Scientist: The target is a lipoprotein from Kingella denitrificans.
Target sequence: MKKIHLSAIIAALVLSACSAPNPASGVSGGRSGYTLAQQHWSDVTKIRAEARRIGAKVRDGQMTKVQAAQHLNRFRLRTSGSNIVDDSVYEIYLQAMVDSQRGTITAAQSKAMIEHALRGWQQRWPHLNNKPNNPAFTNWLLEFMGMQPLQ
Starting binder, our first template: MKYYFDFENFDFENFDFENEDFDYEERREALQRLQSLPLDEEEFIEYFLQIRAKYGPAHYAYLLNLQ

Colleague: Everything here, structures and outcomes alike, is computed from predicted interfaces; nothing has been measured.

Scientist: The first candidate is Q35E/I45Y, one change in each of the binder's two helices. How does it do?

Colleague: It ranks worse, so the template stays. Gln35 hydrogen-bonds to the target's Tyr90, and Ile45 sits against the target's Val66. The model settles on no trustworthy pose for the candidate, so its new contacts can't be read. Tyr may be too bulky for Ile45's place, but the pair can't be separated.

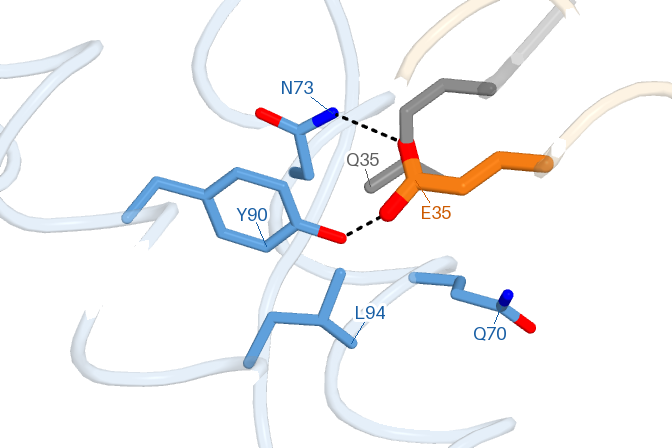
Q35E in close-up, old side chain gray, new one orange, with the target's Gln70, Asn73, Tyr90 and Leu94 in blue. Dashes in these pictures mark polar contacts in a single prediction; some don't hold up in repeat predictions, and the text doesn't count them.

Scientist: Next, E41D/Y60K, both in helix 2.

Colleague: Predicted affinity falls, and the template is unchanged. Glu41 hydrogen-bonds to the target's Thr64 and Gln101 and lies against Thr64, Val66 and Gln67, while Tyr60 rests on Ile92 and Gln95. The new pose is again unreliable. Asp keeps the charge but is shorter, so it may not reach as far; Lys60 could equally be to blame.

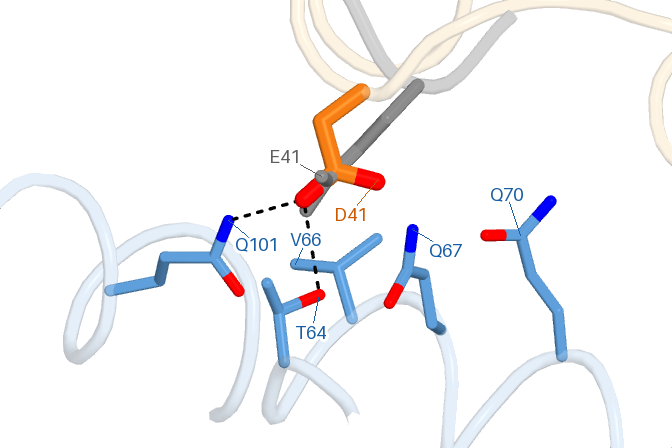
E41D in close-up, with the target's Thr64, Val66, Gln67, Gln70 and Gln101.

Scientist: What about L49Q, in helix 2?

Colleague: It ranks about level with the template, which we keep. Leu49 lies against the target's Arg102; Gln49 makes only light contact with Val98, Asp99 and Arg102. Elsewhere, the binder's Glu41 gains a hydrogen bond to Gln67, while Tyr62 loses its contacts with Arg124. Gln is similar in length to Leu, which may be why little changes.

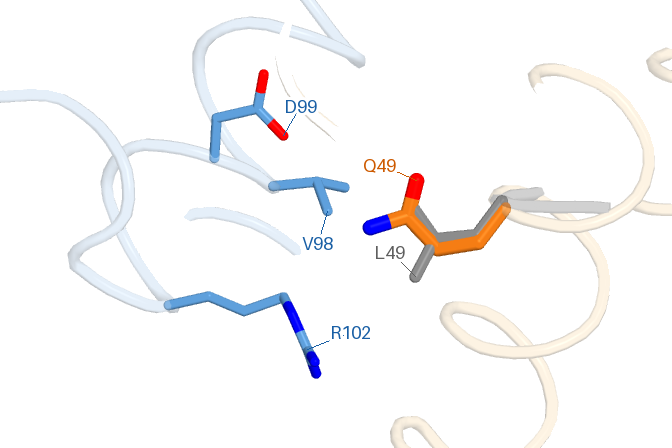
L49Q in close-up, with the target's Val98, Asp99 and Arg102.

Scientist: Then E41R/F44M, neighbors on helix 2.

Colleague: This is a poorer predicted binder, and the template holds. Glu41 has the contacts already described, and Phe44 fills a space between the target's Val66, Gln70 and Leu94. No dependable pose shows what replaces them. Arg reverses the charge at 41, which plausibly costs the hydrogen bonds there, but F44M may share the blame.

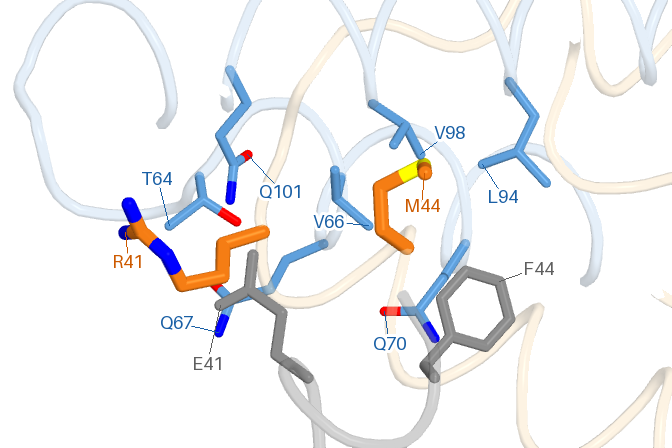
E41R/F44M laid onto the earlier design's pose, with the target's Thr64, Val66, Gln67, Gln70, Leu94, Val98 and Gln101.

Scientist: Now Q35A/L66Y, helix 1 plus the loop near the binder's end.

Colleague: Predicted affinity rises, and this candidate becomes the template. The hydrogen bond from Gln35 to the target's Tyr90 disappears, leaving Ala35 lightly touching Asn73. Leu66 leaves Gly120 and Trp121, and Tyr66 now lies against His116. The binder's Tyr62 also loses Arg124. An aromatic ring may suit position 66, though the two changes came together.

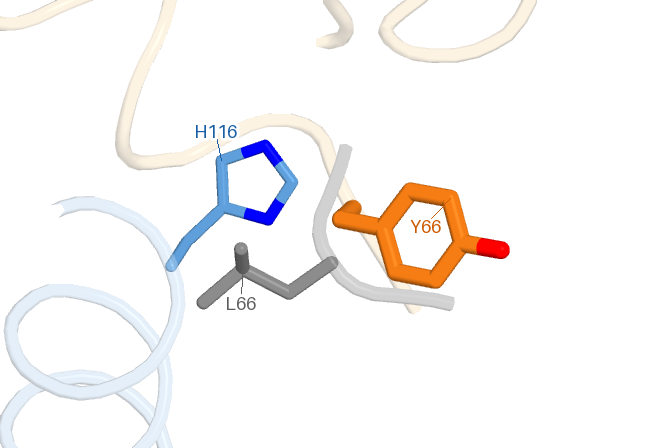
L66Y in close-up, the old binder laid onto the new pose, with the target's His116.

Scientist: On that new template, L49A?

Colleague: It ranks worse, so the template stays. Leu49 was against the target's Arg102, and the model is unsure where Ala49 ends up. Ala is much shorter than Leu or Gln, so this position may need length more than it needs a greasy side chain.

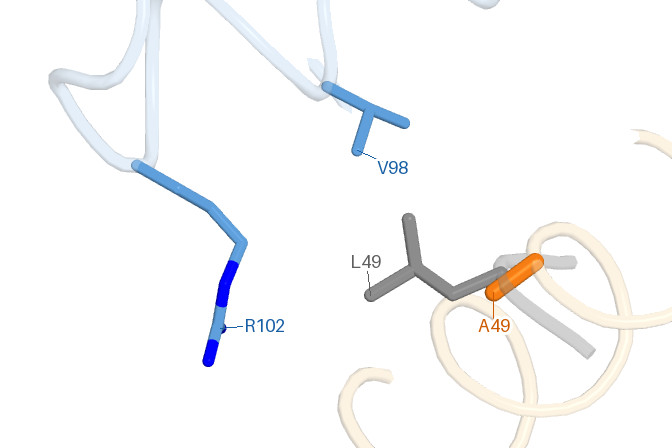
L49A in close-up, with the target's Val98 and Arg102.

Scientist: And E41M by itself?

Colleague: It ranks far worse, and the template is kept. With no second change to share the blame, the loss belongs to position 41. Glu41 hydrogen-bonds to the target's Thr64 and Gln101; Met is of similar size but has neither the charge nor the hydrogen-bonding ability, which probably matters here. Its own pose is uncertain.

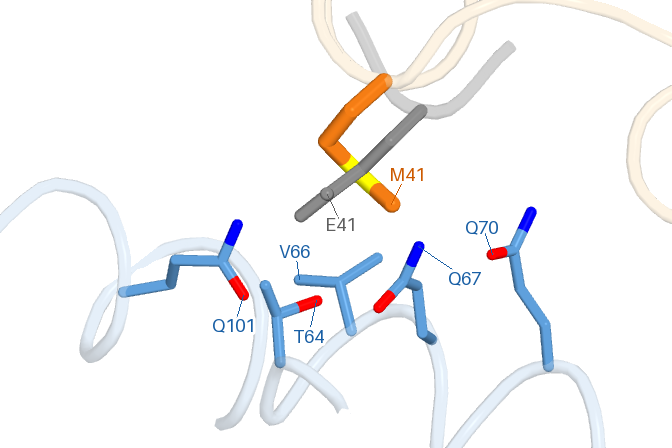
E41M in close-up, with the target's Thr64, Val66, Gln67, Gln70 and Gln101.

Scientist: How does R52M/L64I compare, both late in helix 2?

Colleague: There is next to no difference in rank, so the template remains. Arg52 forms a salt bridge with the target's Asp99 and touches Gln95, but it also sits near the like-charged Arg102. Met52 only grazes Gln95, and Ile64 loses Leu64's contact with Met113. The binder's Ile45 and Leu49 both gain Val98, which may offset those losses.

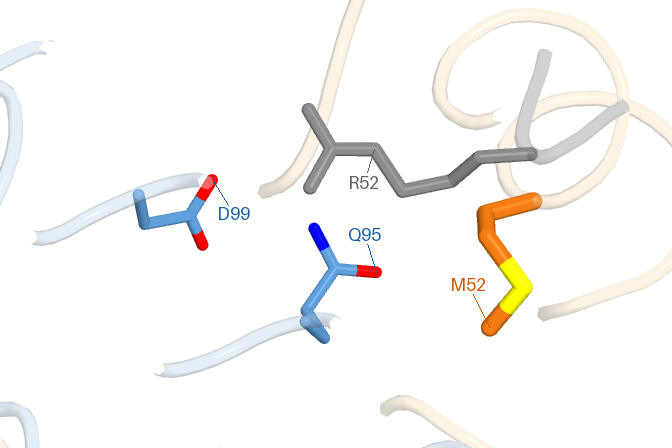
R52M in close-up, with the target's Gln95 and Asp99.

Scientist: Next is I45E/F48Y, on helix 2.

Colleague: Predicted affinity falls a long way, and the template stands. Ile45 lies on the target's Val66; Phe48 lies on Leu94, Gln95 and Val98. The candidate's pose can't be trusted. A negative charge next to Val66 is a likely problem, but F48Y was never tried alone.

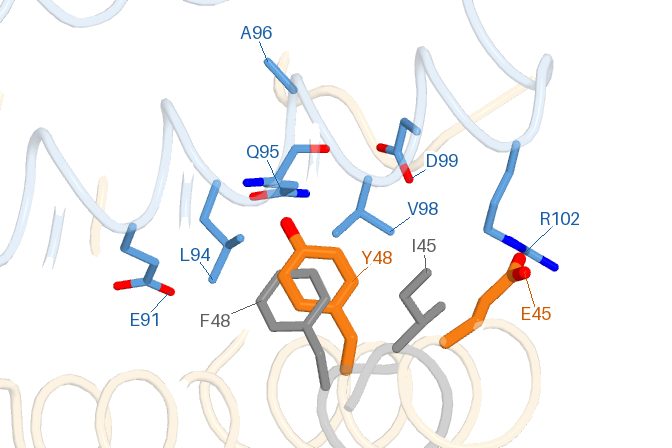
I45E/F48Y laid onto the earlier design's pose, with the target's Glu91, Leu94, Gln95, Ala96, Val98, Asp99 and Arg102.

Scientist: F44L tests position 44 alone. What happens?

Colleague: It is a poorer predicted binder, and we keep the template. Phe44 touches the target's Val66, Gln70 and Leu94. Leu is still hydrophobic but smaller and without a ring, so it probably fills that space less well. The new contacts themselves are unresolved.

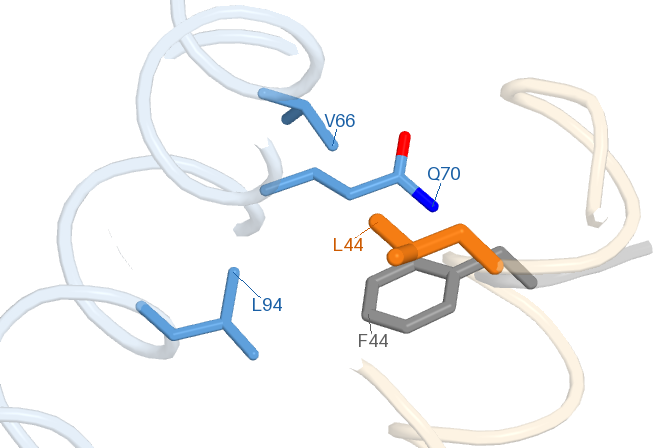
F44L in close-up, with the target's Val66, Gln70 and Leu94.

Scientist: Back to helix 1 for R27Y.

Colleague: It ranks better and becomes the template. Arg27 had a salt bridge with the target's Glu91; Tyr27 replaces it with a hydrogen bond and still lies against Glu91. The whole pose shifts too: the binder's Tyr4 gains Ile105 and Met113 and Ile45 gains Val98, while Arg52 loses its salt bridge with Asp99. Tyr may suit Glu91 because it offers both a ring and a polar group.

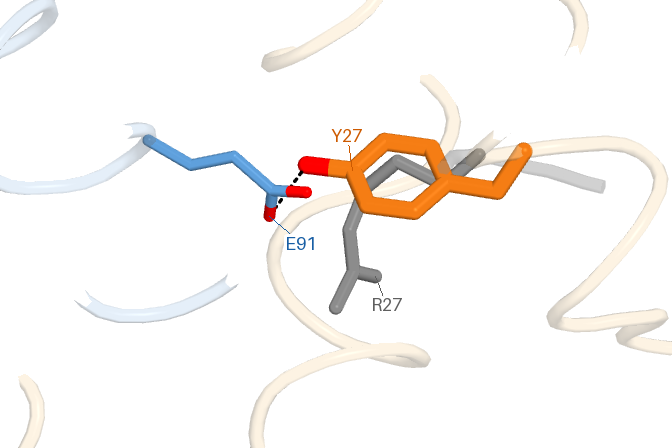
R27Y in close-up, with the target's Glu91.

Scientist: And H59L, toward the end of helix 2?

Colleague: Predicted affinity rises strongly, and this is the template from here. Yet His59 gives up a hydrogen bond to the target's Glu91, and Leu59 merely brushes that residue. Nearby, the binder's Leu63 trades Trp121 for Ser88, and Phe7 loses His116. These contacts don't explain so large a gain.

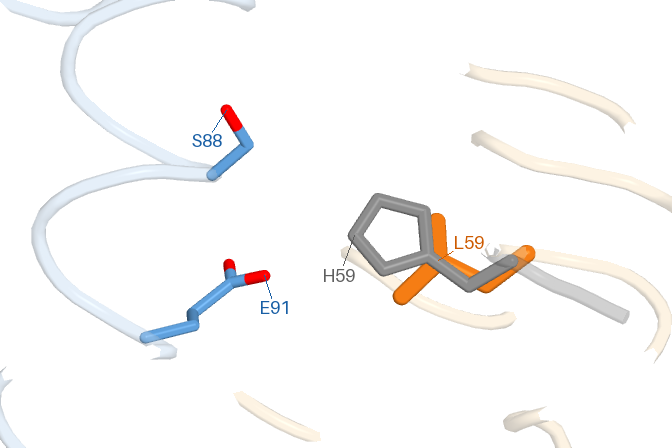
H59L in close-up, with the target's Ser88 and Glu91.

Scientist: E20A sits in the loop before helix 1. Does it matter?

Colleague: Hardly: it ranks about the same, and the template stays. Neither Glu20 nor Ala20 touches the target. The binder's Met1 gains Gln109, while the backbone of its Gln67 loses hydrogen bonds with the backbones of Asn129 and Asn130. A side chain facing no target residue may simply have little to contribute.

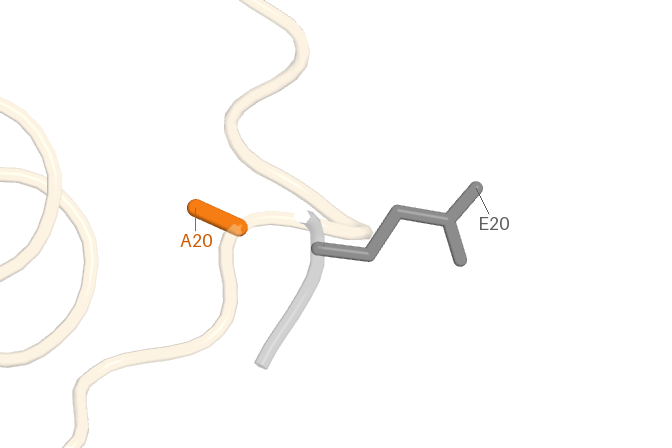
E20A, the old binder laid onto the new pose, with no target residue close enough to be drawn.

Scientist: P38D is in the loop joining the two helices.

Colleague: It ranks far worse, so the template is retained. Neither residue touches the target, yet contacts shift elsewhere: the binder's Glu41 loses its hydrogen bond to Gln67, and Ile45 and Leu49 lose Val98. Arg52 regains Asp99 and Gln95. Pro is rigid, so replacing it may disturb how helix 2 is held.

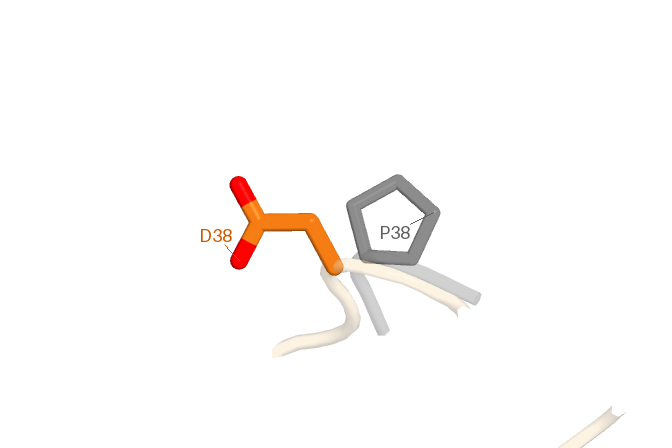
P38D in close-up, with no target residue close enough to be drawn.

Scientist: Then Y4F/Y66L, one change in each end loop.

Colleague: This is a much poorer predicted binder, and the template is unchanged. Tyr4 makes slight contact with the target's Met113, whereas Tyr66 now lies on Ile84 and Leu128. The candidate has no reliable pose. Losing the ring at 66 is the likelier cause, but this pair alone can't prove it.

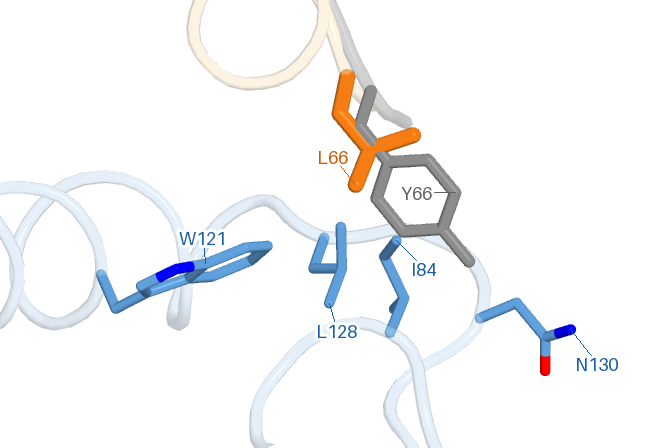
Y66L in close-up, with the target's Ile84, Trp121, Leu128 and Asn130.

Scientist: And Y3F/Y4F?

Colleague: It ranks level with the template, which stays. Tyr3 and Tyr4 only skim the target's Gln109 and Met113, and both Phe residues lose even that. The two hydroxyls seem to matter little. Since Y4F is tolerated here, suspicion over the previous candidate shifts further toward Y66L.

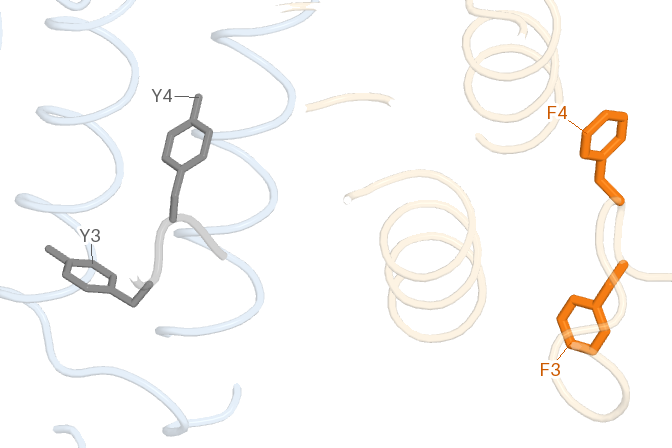
Y3F/Y4F, the old binder laid onto the new pose, with no target residue close enough to be drawn.

Scientist: So which design finishes best?

Colleague: The template carrying Q35A, L66Y, R27Y and H59L, which ranks far better than the start, with a confidently predicted interface.
Final binder: MKYYFDFENFDFENFDFENEDFDYEEYREALQRLASLPLDEEEFIEYFLQIRAKYGPALYAYLLNYQ

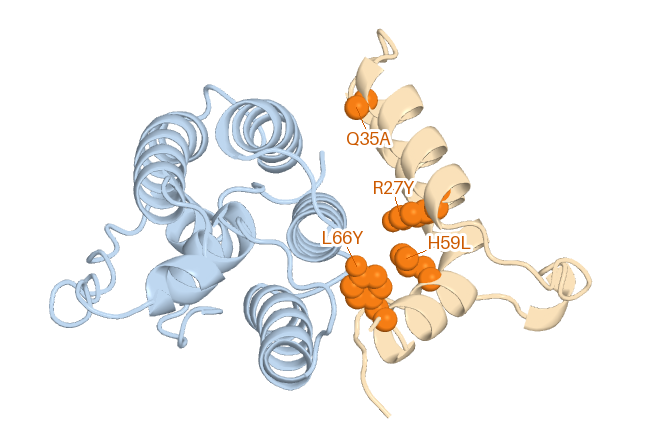
The whole final complex, target pale blue and binder pale orange, with the side chains that differ from the start as orange spheres.

Scientist: What does this target want from a binder?

Colleague: The predictions favor a helix 2 that keeps Glu at 41, hydrogen-bonding to the target's Thr64, Gln67 and Gln101. Asp, Arg and Met all rank worse there, though only Met was tested alone. Position 44 favors Phe against Val66, Gln70 and Leu94; Leu alone is worse, and Met is worse in a pair. Position 45 seems to want a compact hydrophobic residue near Val66 and Val98, since Tyr and Glu both fail, each in a pair. Position 49 tolerates Leu or Gln but not the short Ala.

On helix 1, Tyr27 outranks Arg against the target's Glu91, while Arg28 forms salt bridges with Asp87 and Glu91. Leu59 is strongly favored over His for reasons the contacts leave open. In the end loop, Tyr66 looks better than Leu beside Ile84 and Leu128, though both tests were pairs.

What to avoid is losing the charge at 41, shrinking 44 or 49, and replacing Pro38, which matters without touching the target.